Reading a minibinder interface on a HEAT repeat protein

A tryptophan, presenting its broad ring from a helix, is the landmark of this site on a HEAT repeat protein from Methanoregulaceae. Facing it is an 81-residue minibinder. All structures and effects on binding here are computed predictions, not measurements.

Target sequence: MTGTRAGADSVGAIVKDLYSHDWSTRQAAVQRIGSIGSPDDLSALFSLLRREKWYIREAAAAGIRVLSSPAVIPVLRAVMRDGDDILRNAATCALGNMRSREAEAILEKAADDPDCRVRKNARVSLQRIRAPLP

Starting binder: SEEEEELEELQEEDIVETTLKEAEKEDPGDEEAVKEVLREFVKGFPERAHNRFLSKLRKSDDPIKKKIGKLLAKVRKELAQ

Predicted complex (target, then binder):
């Protein structure tokens, strides 16, 4: 049985690897998340994560925080609307890597998020977007 | 880099806050339920995050947080064996 996903890099395999007892396997999964550039793949990942345990969502958040492709901004916007605090916070941090008016607008709203960590990280991410390039 | 170190520190603070929220959702009298939350934290995150959480818990005047700190120290010892 083959779904629409192929290979060992499918988002389902990433989530399975986050549950691994092997540290190296878990870190490879985190790195794979951070390399996602496809909006469809990221959207699928968020769909799976909504049903996972808190520590799996936090492990995934470590990878999500380093996303940098502006192509995934619409997916991150959707997470800000309907994700839990862990996923919203990760999306807030990721947006700080994306120098875009769209990301900035999302972050400005996130500065009023009900979760204090999301508010804190929205302000940090805004500072990062607005900082001069090195 | 300085930015990378700062972002990593913020991530560790966030992980610690999430773990504390999850541990506080459990019945304080159900020590095994609290320990299960703490085991997943210890297994899933690096020693620097453990030390940050211990420091935070030891500084607190809240009896529940003090209990969580004692349980975290026990979990770390159990998993080190």
């Amino acid at each position: 049985m083959t779904g629409t996903r192929a290979g060992a890099d499918s988002v389902g395999a990433i989530v399975k690897d986050l549950y691994s007892h092997d540290w190296s396997t878990r870190q490879a999964a985190v790195q794979r998340i951070g390399s996602i550039g496809s909006p469809d793949d990221l959207s699928a990942l968020f769909s799976l994560l909504r049903r996972e345990k808190w520590y799996i969502r936090e492990a995934a958040a470590a990878g999500i925080r380093v996303l940098s492709s502006p192509a995934v901004i619409p997916v991150l916007r959707a997470v800000m609307r309907d994700g839990d605090d862990i996923l919203r916070n990760a999306a807030t941090c990721a947006l700080g890597n994306m120098r875009s008016r769209e990301a900035e607008a999302i972050l400005e709203k996130a500065a009023d998020d009900p979760d204090c960590r999301v508010r804190k990280n929205a302000r940090v991410s805004l500072q990062r977007i607005r900082a001069p390039l090195p | 880099s300085e930015e990378e170190e700062e972002l990593e520190e913020l991530q560790e603070e966030d992980i610690v806050e999430t773990t504390l929220k999850e541990a506080e959702k459990e019945d304080p009298g159900d020590e095994e339920a609290v320990k299960e939350v703490l085991r997943e934290f210890v297994k899933g995150f690096p020693e620097r995050a453990h030390n940050r959480f211990l420091s935070k818990l030891r500084k607190s005047d809240d009896p529940i947080k003090k209990k969580i700190g004692k349980l975290l120290a026990k979990v770390r010892k159990e998993l080190a064996q």

The binder's Thr18, Thr19, Glu22 and Val37 gather around that tryptophan, target Trp54. Each round makes swaps in the baseline, the best binder so far, and carries them forward only if the result ranks better.

What happens with Leu10Arg/Glu40Pro? The design ranks far worse, and cannot be placed reliably on the target. In the binder's first helix, Leu10 lies against target Lys120 and Val124, where arginine may be repelled. Proline could also distort the second helix, where Glu40 meets target Tyr55.

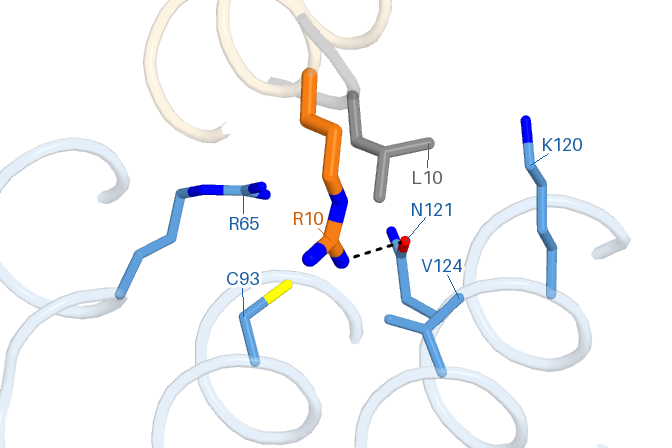
Leu10Arg near target Lys120 and Val124, with the old side chain gray, the new one orange and target residues blue. Each close-up shows one of several predicted models, with close polar atoms joined by dashes; only those that persist from model to model count as bonds in the text.

How does Leu10Tyr/Glu17Lys fare? It is a far poorer predicted binder, with no dependable binding arrangement. Tyrosine may be too bulky for leucine's place, while lysine brings positive charge to a position that rests against target Arg117.

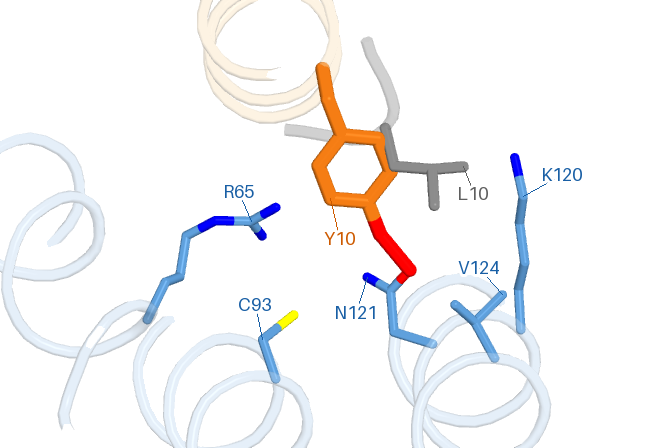
Leu10Tyr beside target Lys120, Asn121 and Val124.

What does Leu7Glu/Phe45Tyr do? It ranks worse. Binder position 7 trades packing against target Arg128 for a salt bridge, but the loop's new tyrosine only grazes target Glu58, where phenylalanine sat snugly. Binder Leu10 and Gln11 also lose some packing, so a new salt bridge does not guarantee a net gain.

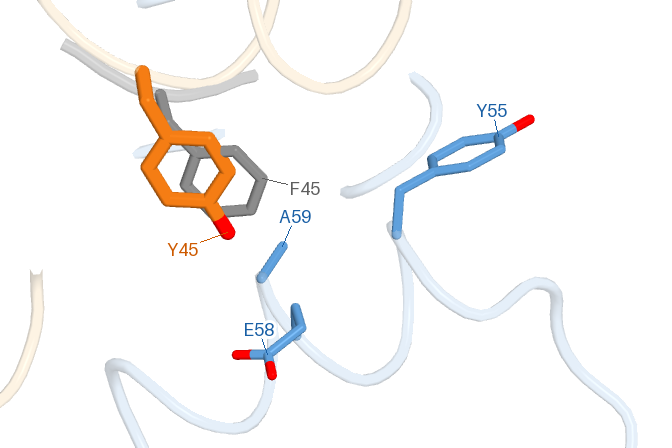
Phe45Tyr with target Tyr55, Glu58 and Ala59.

Where does Phe41Tyr/Phe45Trp land? This pair ranks far worse, and its placement is uncertain. In the baseline, binder Phe41 brushes target Trp54 and Phe45 leans on target Glu58. Both swaps enlarge a ring and add a polar group, so crowding is plausible.

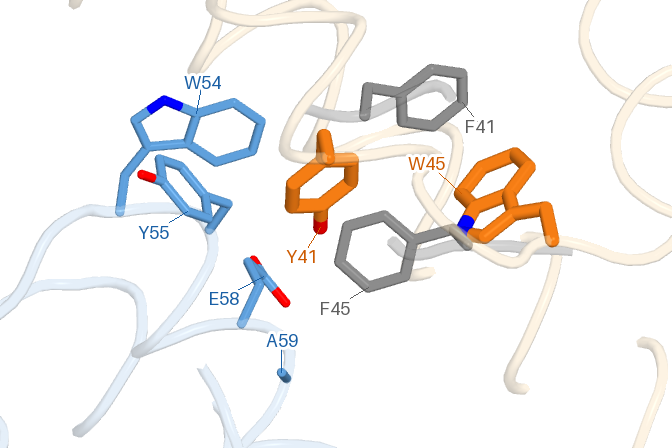
Phe41Tyr/Phe45Trp overlaid on the baseline pose, near target Trp54, Tyr55 and Glu58.

What comes of Glu13Phe/Ile15Leu? The result is a much poorer predicted binder with no clear docking position. Phenylalanine cannot keep Glu13's salt bridge to target Lys120. Binder Ile15 only skims target Glu58, making the lost charge the likelier cause, though neither swap is tested alone.

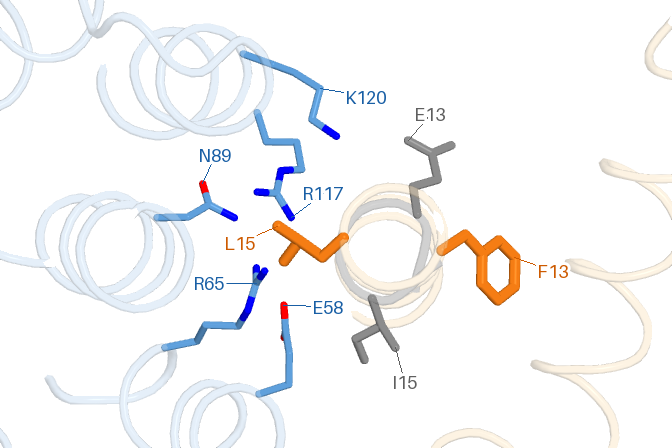
Glu13Phe/Ile15Leu overlaid on the baseline pose, with target Glu58 and Lys120.

How about Glu22Asp/Glu40Met? It ranks far worse, yielding no trustworthy complex. The original glutamates lie against target Trp54 and Tyr55, respectively. Aspartate keeps the charge but is one carbon shorter and may not reach the tryptophan; methionine's part cannot be separated here.

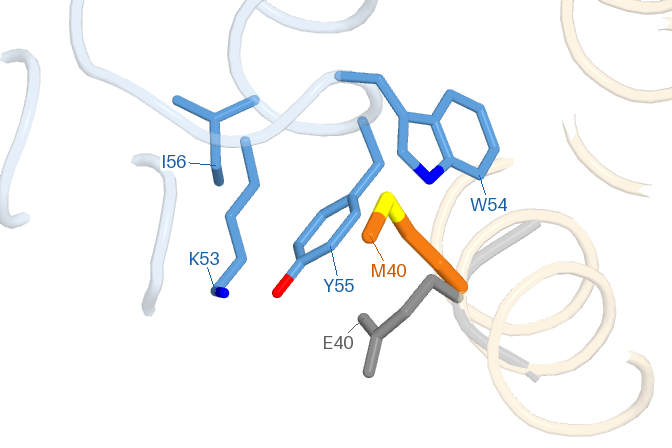
Glu40Met overlaid on the baseline pose, beside target Trp54 and Tyr55.

What follows from Glu13Phe/Asp14Ser? Predicted binding is far poorer, and the binder's position is unresolved. Binder Asp14 forms salt bridges with target Arg65 and Lys120 and hydrogen bonds with Asn89 and Asn121. The swaps remove both acidic partners of Lys120, perhaps leaving this basic patch without enough opposing charge.

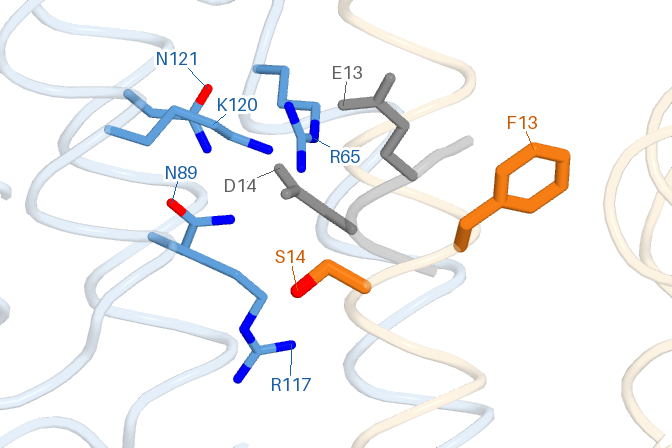
Glu13Phe/Asp14Ser overlaid on the baseline pose, facing target Arg65, Asn89 and Lys120.

How does Glu3Arg/Leu7Phe compare? It ranks far worse. Both original residues engage target Arg128, Glu3 by a salt bridge and Leu7 by packing. The new arginine finds no lasting partner, possibly through charge repulsion, and phenylalanine hardly reaches Arg128. Binder Leu10 and Asp14 also let go of target Lys120.

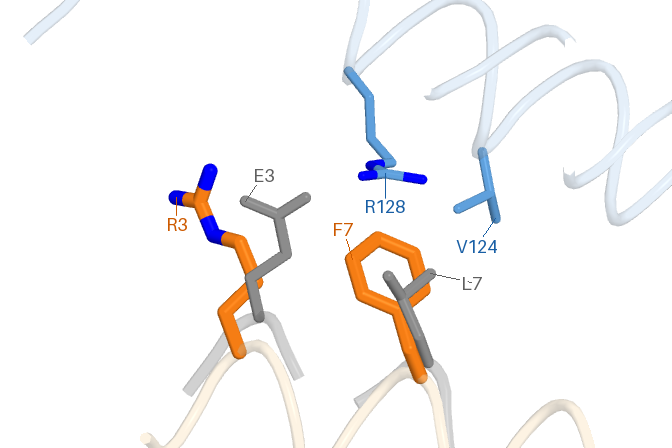
Glu3Arg/Leu7Phe near target Val124 and Arg128.

What is the effect of Leu10Met/Ile15Gln? A poorer predicted binder results. Methionine keeps target Val124 but exchanges Lys120 for Asn121, while glutamine settles against target Glu58. Binder Asp14 loses its salt bridge to Lys120, which may outweigh the added packing.

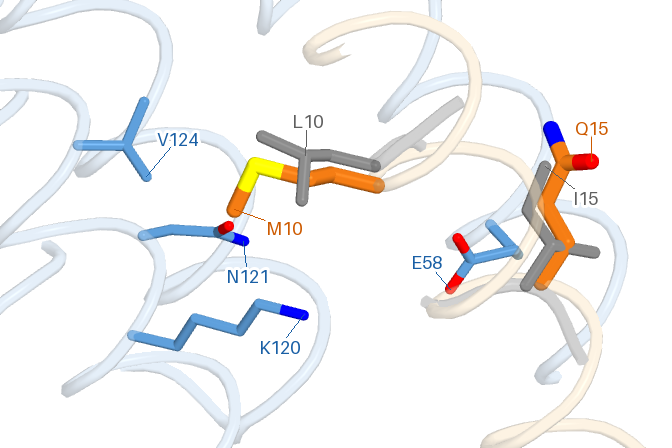
Leu10Met/Ile15Gln with target Glu58, Lys120, Asn121 and Val124.

And Gln11Asn/Asp14Tyr? The variant ranks worse. Tyrosine merely rests against target Asn89 and Arg117, giving up aspartate's salt bridges and hydrogen bonds. Binder Asn11 takes over the bonds to target Asn89 and Asn121, but being neutral, probably compensates only partly. Binder Glu3 also loses its salt bridge to target Arg128.

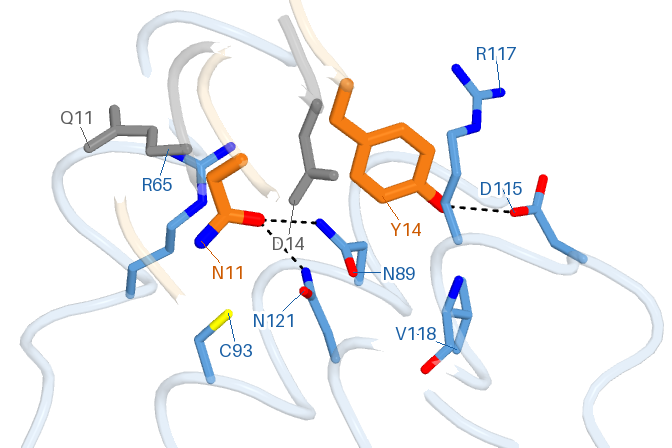
Gln11Asn/Asp14Tyr among target Arg65, Asn89, Arg117 and Asn121.

How does Thr19Phe/Lys43Tyr turn out? It ranks far worse, without a credible bound arrangement. Binder Thr19 sits against target Trp54, and binder Lys43 has a backbone hydrogen bond with target Arg26. Aromatic rings may fit these places badly, but the contacts do not settle the cause.

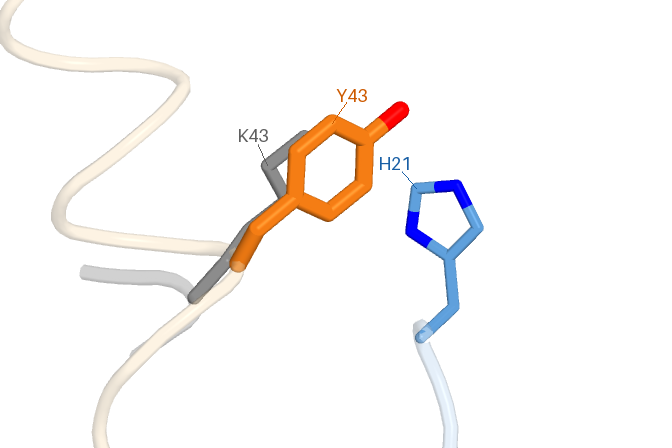
Lys43Tyr near target His21.

What does Leu10Tyr/Gln11Asp bring? It gives a far poorer predicted binder that cannot be positioned with confidence. Tyrosine at position 10 again accompanies a large drop, consistent with crowding. Aspartate may also sacrifice Gln11's packing against target Ala62 and Arg65.

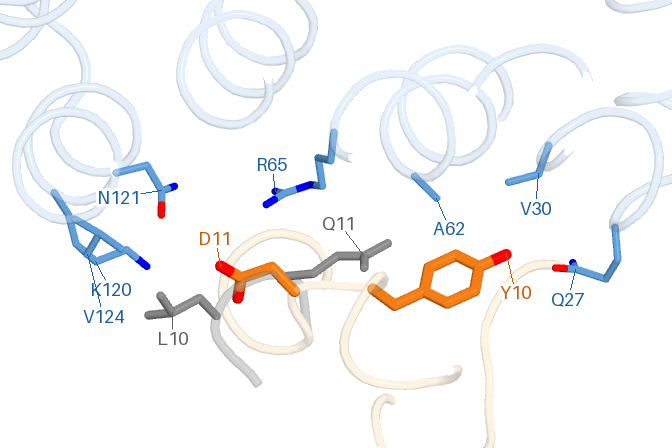
Leu10Tyr/Gln11Asp overlaid on the baseline pose, with target Ala62, Arg65, Lys120 and Val124.

What about Ile15Pro/Lys21Tyr? The design ranks far worse, and no reliable complex emerges. Proline lacks a backbone amide hydrogen and probably disrupts the first helix. Tyrosine, meanwhile, cannot reproduce Lys21's salt bridges to target Asp85 and Asp115.

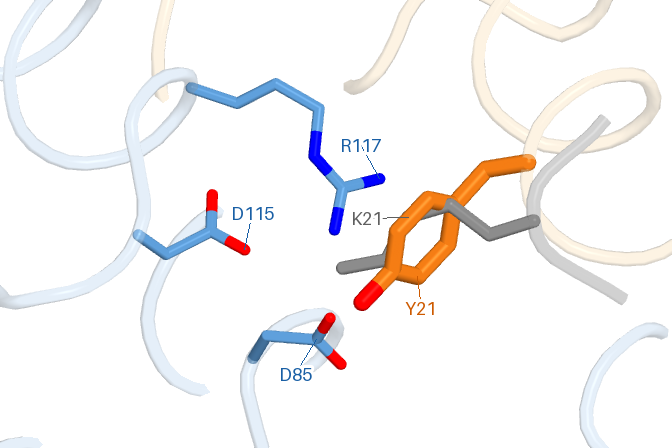
Lys21Tyr overlaid on the baseline pose, near target Asp85, Asp115 and Arg117.

How does Glu40Met/Gly44Asn fare? It ranks better and becomes the baseline. Methionine keeps position 40 against target Tyr55. Glycine scarcely reached target Trp23 and Arg26, whereas asparagine lies on Tyr55, as binder Phe45 now does too. Fuller coverage of that ring plausibly explains the gain. Glu40Met also appeared in the far worse pairing with Glu22Asp, which casts suspicion on the aspartate without proving that methionine helps alone.

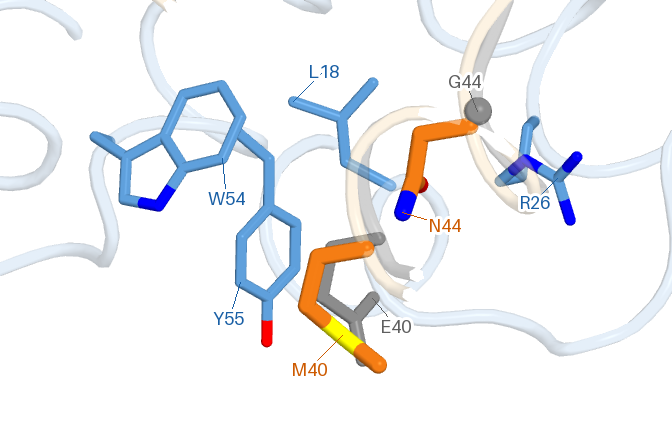
Glu40Met/Gly44Asn with target Arg26, Trp54 and Tyr55.

What happens with Leu10Glu/Asp14Ser? This is a better predicted binder, and both swaps join the baseline. Where leucine only packed, Glu10 forms a salt bridge with target Arg117 and inherits Asp14's hydrogen bonds to target Asn89 and Asn121. Binder Ser14 bonds instead to target Glu58 and Arg65. Binder Ile15 gains packing against Glu58, while Glu3 and Leu7 leave target Arg128. Asp14Ser ranked far worse alongside Glu13Phe, so serine may work only when nearby acids serve the basic patch.

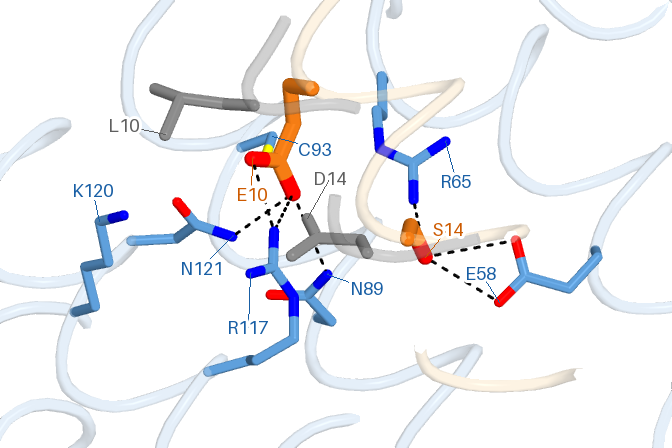
Leu10Glu/Asp14Ser among target Glu58, Arg65, Asn89, Arg117 and Asn121.

Where does Glu22Lys/Phe45Tyr land? It ranks far worse than the updated baseline. Lysine still touches target Trp54 but puts positive charge near target Arg57. Tyrosine exchanges packing against target Tyr55, Glu58 and Ala59 for contact with Trp23 and hydrogen bonds to the Tyr55 and Ala59 backbone. Binder Glu10 loses its bonds to target Asn89 and Asn121, suggesting that the disturbance spreads along the interface.

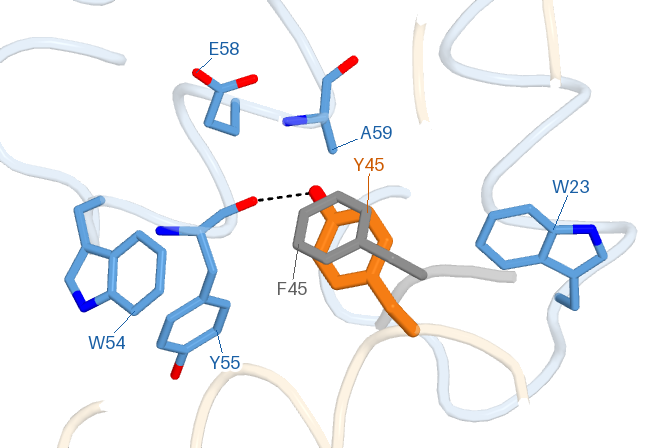
Phe45Tyr beside target Trp23, Tyr55, Glu58 and Ala59.

The best design overall carries Leu10Glu/Asp14Ser/Glu40Met/Gly44Asn. It ranks far better than the start and has a confidently predicted interface.

Final binder: SEEEEELEEEQEESIVETTLKEAEKEDPGDEEAVKEVLRMFVKNFPERAHNRFLSKLRKSDDPIKKKIGKLLAKVRKELAQ

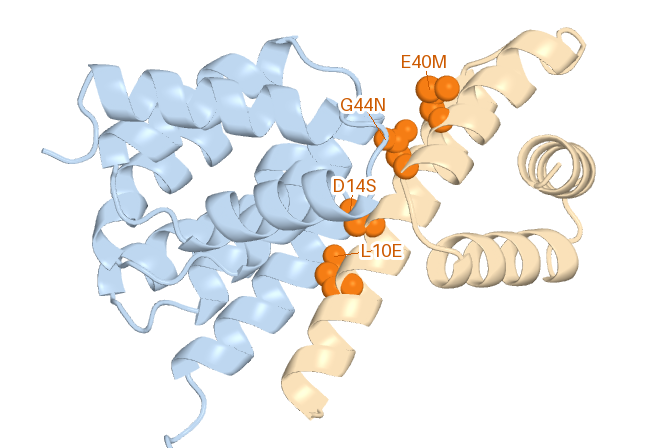
The final complex, with the target pale blue, the binder pale orange and the Leu10Glu/Asp14Ser/Glu40Met/Gly44Asn side chains as orange spheres.

The predictions favor a binder that covers the target's neighboring aromatic rings: Thr18, Thr19, Glu22 and Val37 around target Trp54, and Met40, Asn44 and Phe45 around target Tyr55. Along the first helix, they favor matched polar groups: an acid at position 10 reaching target Asn89, Arg117 and Asn121, paired with a small hydroxyl side chain at 14 for target Glu58 and Arg65. The best design also keeps glutamates at 13 and 17 beside target Arg117, and lysine at 21 opposite target Asp85.

They disfavor proline within the helices, stripping acids from opposite the basic patch, tyrosine or arginine at position 10, a shorter or positive side chain at 22, and anything larger than phenylalanine at 45. Because every swap came with a partner, each single-position preference remains an inference.